Designing a minibinder against a Vagococcus CYTH domain-containing protein

The starting design is an 83-residue minibinder that lays its third strand alongside a strand of its target, a CYTH domain-containing protein from Vagococcus. All structures and outcomes here are computed, not measured.

Target sequence: MPEQIEIEFKNLLSENEYHELFNAFKMEEIAPIVQENIYLDTPDFQLKKHHAALRVRVKANNNGEITLKTPLPQGLLETNIPLTPSEVISFMETHVLPIKDELETKLTALDISQPDVHVFASLKTKRLEKKLSSDILLVLDESWYHGQHDYELEVEASSYDSGKQFFESLLQNHHIQTRPTPNKIQRAMNAT

Starting binder: QLLEADTGIVIAEDGDDIYIGFNADDDQVREVLALLREFAREVASDDYDVHIRLSNTSDDAPLYFPTDFNVYIRIRIRRRPRQ

Modelled complex:
């Protein structure tokens, strides 16, 4: 369909609550989706000052890419530069970006030298997804960032009312407190 | 043209995406979703996909987007790949 509306509800979980839901929904049968996002800026955050952002995203099998977002008069320009598996392995071991001509050109336009950028935050996620019905997708996430580890429940739904009802009933049935769920990247930044 | 049922809307563009954050109750969310469905139907075509995500968190939002709202919407309009 050319149009698609998705609704999601998220809640932080304790470790015990995560494992209770994991067991209740037999999530051991689910192949996890693993992704790591690594954020870079200069020590004095020059990319942030230019309303820009630099990230490396790593997925399974050392599938990785660099993403630079830079401002335009109407929005942001997204520059995506693929990494080879060997470049990903090296980056993950050293946190030194390989030299890429397109990235260097774009950073130089902001008066930033590529060697001046350093990792300042990372966020790894392990995601388990299970379709419970045509309308409900259950998601359990583990996240790791800067020496911290947390767990999240997500309910994705096609209908707001049925999704909210399922989400609230799930929390009640498993005695899970409603907890505000702050942005994962912001949590990762604040952990430093 | 999204309606805000309360003050304090933040909007940001990020590539193909528009991100919107605001505070709302359930009735206001239902009204916003009805408007978004109509908007999506009018914009979507054989050449364009329209994806809208409503969430209670800012997890999908760009880095540095405000985190103090209870409703977050991402609107993505993309040209379909040539077949």
């Amino acid at each position: 369909m050319p149009e698609q509306i998705e609704i999601e509800f998220k809640n932080l979980l304790s470790e015990n609550e995560y494992h209770e839901l994991f067991n209740a929904f037999k999530m051991e049968e689910i192949a996890p989706i693993v992704q790591e996002n690594i954020y870079l800026d200069t020590p004095d955050f020059q990319l942030k000052k230019h309303h820009a952002a630099l990230r490396v995203r790593v997925k399974a099998n050392n599938n990785g890419e660099i993403t630079l977002k830079t401002p335009l008069p109407q929005g942001l320009l997204e520059t995506n530069i693929p990494l080879t598996p060997s470049e990903v392995i090296s980056f993950m071991e050293t946190h030194v970006l390989p030299i890429k001509d397109e990235l260097e050109t774009k950073l130089t336009a902001l008066d930033i030298s590529q060697p001046d950028v350093h990792v300042f935050a990372s966020l790894k996620t392990k995601r388990l997804e299970k379709k419970l019905s045509s309308d409900i997708l259950l998601v359990l996430d583990e996240s790791w960032y800067h020496g911290q580890h947390d767990y999240e429940l997500e309910v994705e739904a096609s209908s707001y009312d049925s999704g909210k009802q399922f989400f609230e009933s799930l929390l009640q049935n498993h005695h899970i407190q409603t907890r505000p769920t702050p942005n994962k990247i912001q949590r990762a930044m604040n952990a430093t | 043209q999204l309606l805000e049922a309360d003050t304090g809307i933040v909007i940001a563009e990020d590539g193909d995406d528009i991100y919107i954050g605001f505070n709302a109750d359930d009735d206001q969310v239902r009204e916003v979703l009805a408007l978004l469905r109509e908007f999506a139907r009018e914009v979507a075509s054989d050449d364009y996909d329209v994806h809208i995500r409503l969430s209670n968190t800012s997890d999908d939002a760009p880095l540095y987007f405000p985190t103090d709202f209870n409703v977050y919407i991402r609107i993505r309009i993309r040209r379909r790949p040539r077949q």

Binder V50, I52 and L54 form backbone hydrogen bonds along target P2, Q4, E6 and E8, while binder R53 makes salt bridges to target E6 and E8. The binder's first helix rests against target I5, Y160, D161 and K164. The loop after its third strand reaches target K10 and the region around N183, and binder D14 pairs with target K69.

1. Is R80K predicted to undermine what the starting design does well? No, it keeps pace. The loop arginine rests against target P2, which lysine only grazes, so that contact seems to matter little. The starting design remains the incumbent, the best so far.

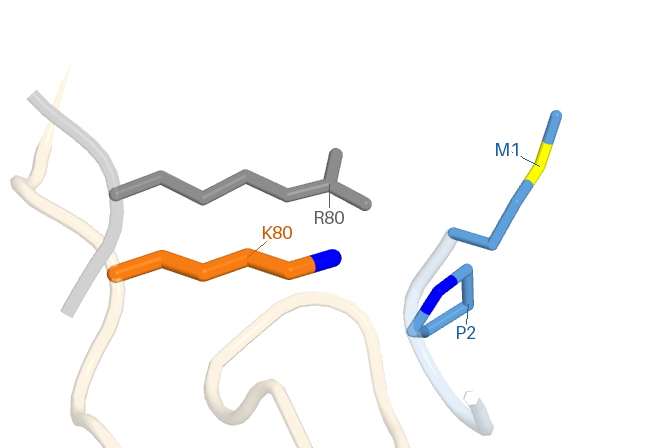
R80K near target M1 and P2, with the old side chain gray, the new one orange and target residues blue. The close-ups each come from a single predicted structure, whose polar contacts are dashed; the description keeps to bonds found in a majority of the models.

2. Would ordering E13A/I52M give me a better predicted binder? No, an equivalent one, so neither substitution is kept. Methionine preserves isoleucine's backbone bonds and contact with target I5, while alanine, like glutamate, only brushes target G75 and L76. Elsewhere, binder A44 and D59 lose packing against target E3 and K10, respectively.

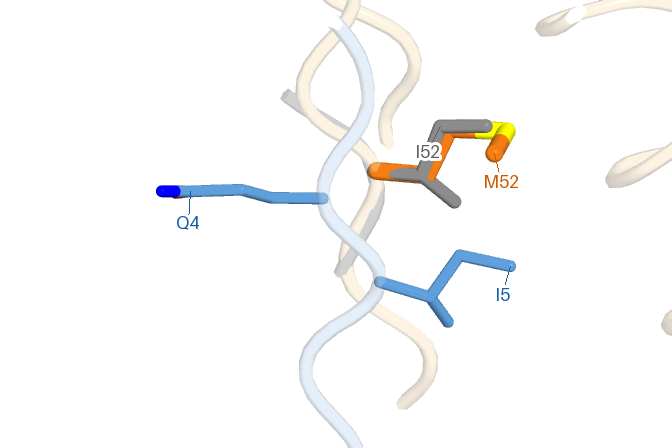
I52M beside target Q4 and I5.

3. Would swapping the incumbent for E13P improve our hit? Yes, it is a predicted improvement and is carried forward. Glutamate only skims the target's Q74 to L76 stretch, whereas proline settles against G75. Proline restricts the backbone and may hold this binder loop in a suitable shape, which alanine would not do.

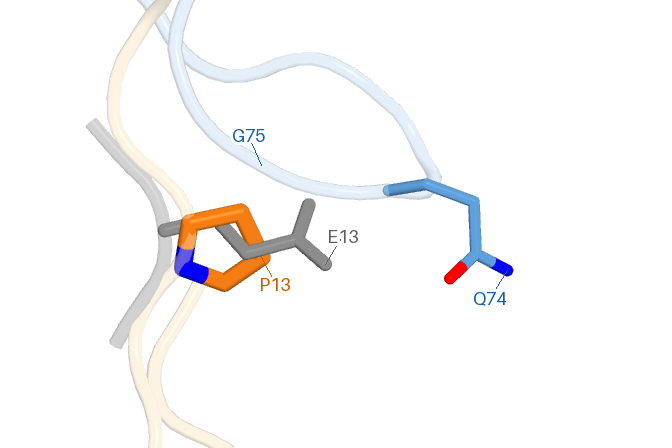
E13P beside target Q74 and G75.

4. Does I11Y/H51F undermine the incumbent's modelled binding? No, it holds level, and the incumbent stays. Neither isoleucine nor tyrosine at binder position 11, in the first strand, keeps a lasting contact with the target. In the third strand, phenylalanine lies against target Q4 as histidine does.

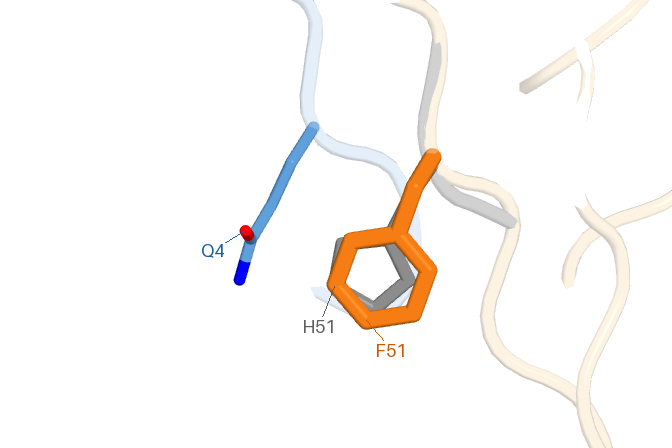
H51F beside target Q4.

5. Would ordering H51F alone give me a better binder? No, the prediction is for an equivalent one, and it is not kept. One ring replaces another against target Q4, and binder L33 gains contact with target I7 without evident benefit.

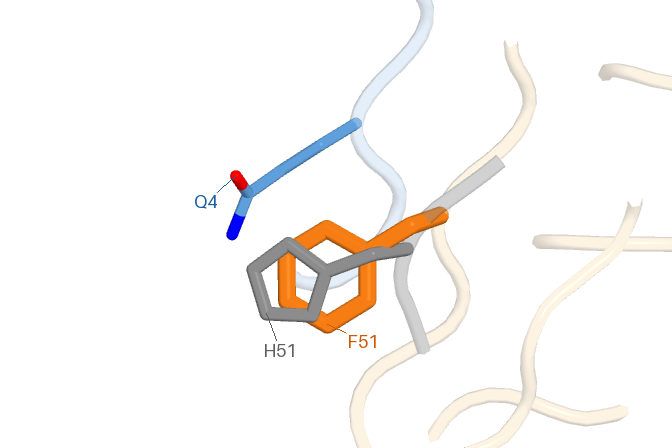
H51F with target Q4.

6. Would trading the incumbent for R37Y improve our hit? No, it is computed to be a lateral change and is set aside. Both side chains lean from the binder helix onto target I5, suggesting that this spot uses their nonpolar surface and does not need arginine's charge.

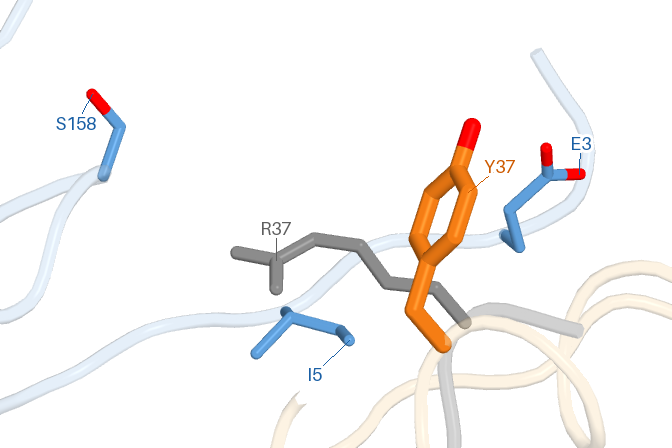
R37Y near target E3, I5 and S158.

7. Is H51L expected to undermine the incumbent? No, it keeps pace without displacing it. Leucine maintains the contact with target Q4, and binder L33 again meets target I7. As with phenylalanine, a more hydrophobic side chain seems to offer little beside this polar glutamine.

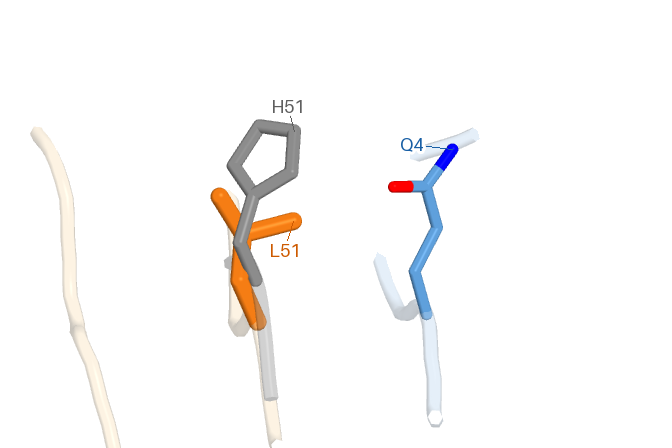
H51L beside target Q4.

8. Would ordering R37M/L54K get me a better predicted binder? No, a comparable one, so the incumbent stands. Methionine takes over arginine's contact with target I5. Lysine retains leucine's backbone bonds and contact with target I7, probably through its hydrocarbon stem, but loses target Y160. New helix contacts, including binder R30 against target Y160, may compensate.

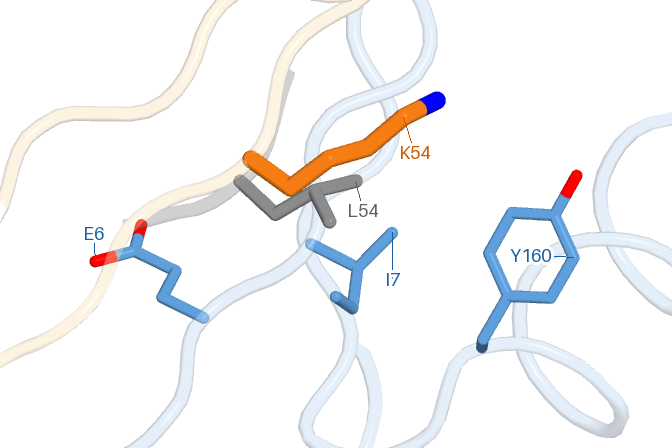
L54K among target E6, I7 and Y160.

9. Would switching to A44L/Y64A improve our hit? No, it is a sideways move in the prediction and is not adopted. L44 keeps target P2 but gives up E3, and A64 loses tyrosine's contacts with target K48 and M189. Binder V50 also loses its backbone pairing. New hydrogen bonds from binder T57 and D59 to target T181 and N183 may offset these losses.

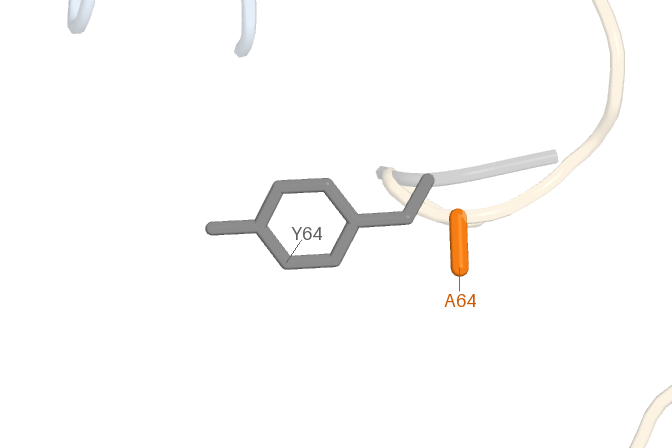
Y64A, with the old binder laid onto the new pose and no target residue close enough to draw.

10. Does H51T undermine what the incumbent does well? No, it is predicted to build on it and becomes the incumbent. Threonine touches target Q4 less than histidine does. Binder L33 gains target I7, but it also does so with H51F and H51L, so the contacts do not explain the gain. Threonine's beta-branched side chain favors an extended backbone and may steady the paired strand.

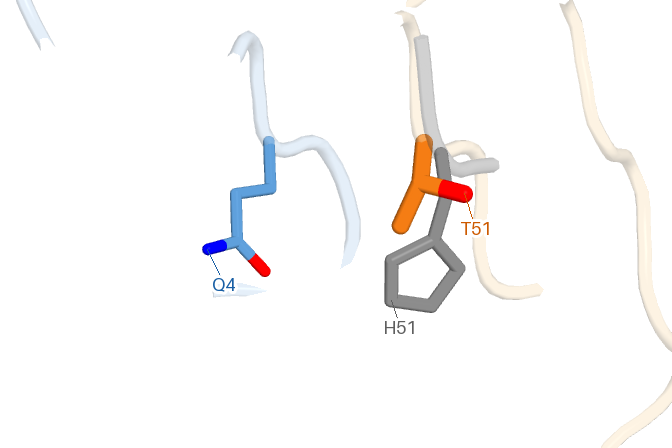
H51T beside target Q4.

11. Would ordering G8L/S45N give me a better binder? No, a worse one by prediction, and both substitutions are dropped. Binder position 8 has no lasting target contact either way, and N45 loses serine's light touch on target P2. Binder R53 shifts its packing from target E8 to E6. Leucine might crowd the binder's fold, but neither substitution can be singled out.

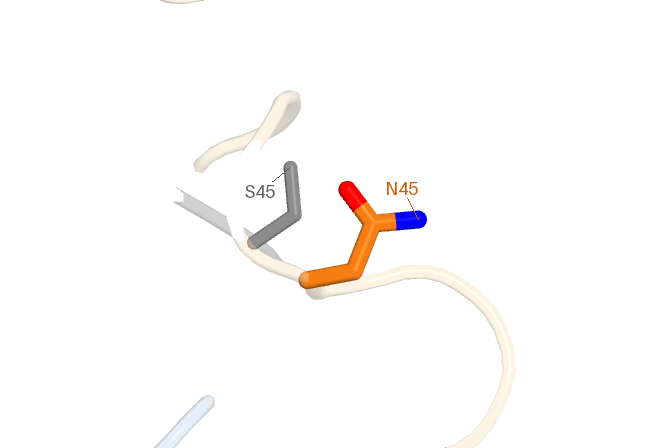
S45N, with no target residue near enough to show.

12. Would swapping the incumbent for I11Y alone improve our hit? No, it is a predicted setback and is rejected. Like isoleucine, tyrosine finds no stable contact with the target. Meanwhile binder N56 loses its packing against target K10, and binder T57 its hydrogen bond to that lysine. Those losses may matter, though their link to the substitution is unclear.

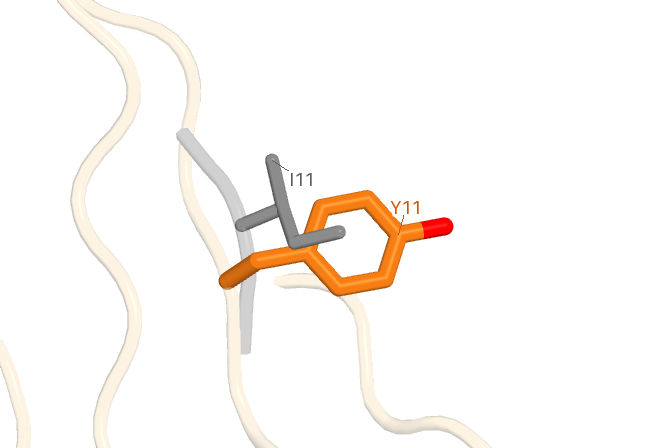
I11Y, with no target residue within drawing range.

13. Does P13N/V50L undermine the incumbent's predicted binding? Yes, it does, and the incumbent stays. By this round binder P13 lies against target Q74 and G75 and bonds to the backbone of L76; asparagine keeps only that bond. L50 loses valine's pairing with target P2 and Q4, and binder A44 leaves target P2 and E3. Either substitution could be responsible.

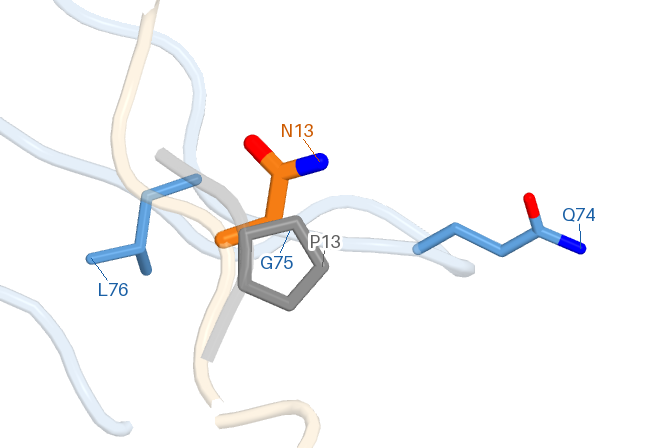
P13N beside target Q74, G75 and L76.

14. Would ordering D6Y give me a better binder than I have now? No, it is modelled as worse and is discarded. Neither side chain at this first-strand position engages the target consistently. Binder T57 again loses its hydrogen bond to target K10, and binder R53 gains packing against target E6, so the effect is presumably indirect.

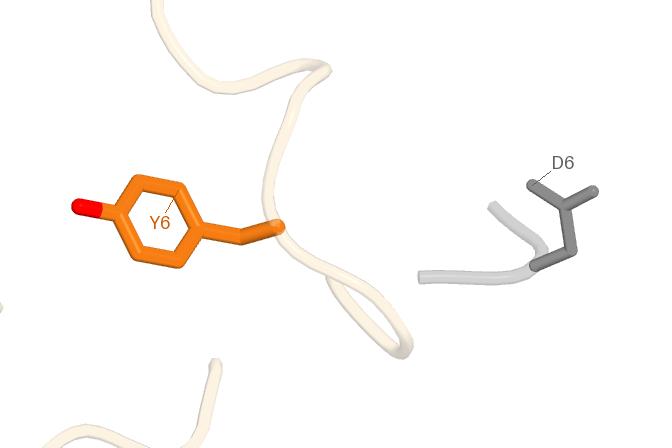
D6Y, with the old binder laid onto the new pose and no target residue close enough to draw.

15. Would replacing the incumbent with Y64L improve our hit? No, it is a computed setback, so tyrosine stays. Tyrosine rests against target K48, whereas leucine only grazes the target's own H51. Binder D14 also loses packing against target K69. Losing the ring may not be the whole explanation, since Y64A is tolerated alongside A44L on an earlier incumbent.

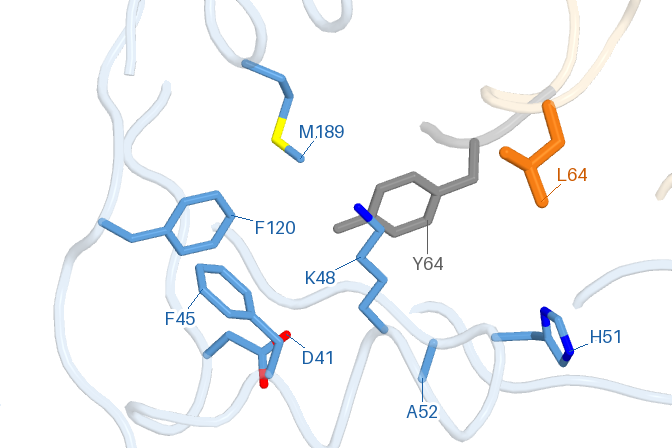
Y64L among target D41, F45, K48, H51, A52, F120 and M189.

16. Does I11Y/D16V undermine what the incumbent does well? No, it is predicted to build on it, and both substitutions are kept. Binder position 11, previously unengaged, now lies against target L72 and forms backbone bonds with L76 and E78. Binder I9, V10 and A12 join this new strand pairing, while binder P13 leaves target G75 and binder D14 gives up target K69. Binder position 16 has no lasting target contact before or after. Yet I11Y alone fares worse on the same incumbent, so D16V appears to enable the arrangement, perhaps because valine favors strand structure more than aspartate does. D16V alone is untested.

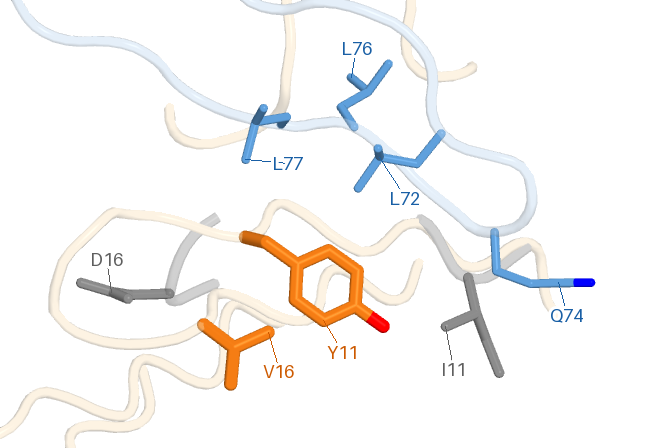
I11Y/D16V near target L72, Q74, L76 and L77, with the old binder laid onto the new pose.

The best design overall is I11Y/E13P/D16V/H51T. It is predicted to bind far better than the start, and its interface is modelled with confidence.

Final binder: QLLEADTGIVYAPDGVDIYIGFNADDDQVREVLALLREFAREVASDDYDVTIRLSNTSDDAPLYFPTDFNVYIRIRIRRRPRQ

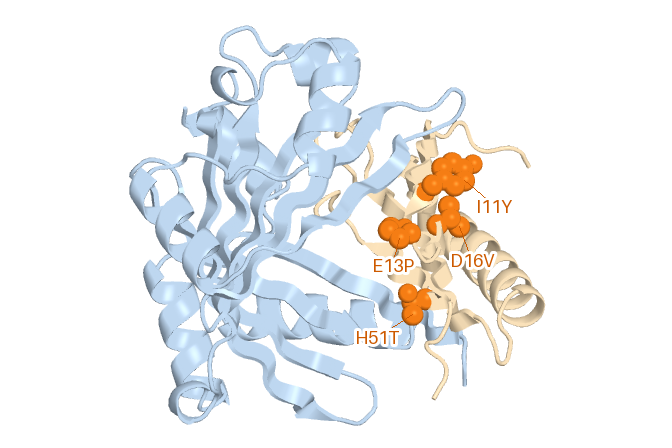
The final complex, with the target pale blue, the binder pale orange and side chains that differ from the start as orange spheres.

The predictions favor a binder that pairs backbone to backbone with the target's strands: binder V50, I52 and L54 along target P2 to E8, and binder I9 and Y11 along target L76 to E78. They favor beta-branched residues at binder positions 51 and 16, the latter together with tyrosine at 11 against target L72. Proline at binder position 13 helps when introduced, although its target contact does not last.

Around those strands, the favored design offers nonpolar surface to target I5, I7 and Y160 through binder V29, L33, I52, L54 and the stem of R37. It matches charges through binder R53 with target E6 and E8, binder D26 with target K164, binder R30 with target D161, and binder D59 with target K10. Binder L63 supplies a hydrophobic side chain for target Y39, A53, I185 and M189, and binder Y64 a ring for target K48.

The predictions give no reward for hydrophobic replacements of histidine at binder position 51. They disfavor Y64L, D6Y, I11Y alone, and the pairs G8L/S45N and P13N/V50L. Several of these loosen the hold of binder N56 or T57 on target K10, so those polar contacts look worth preserving.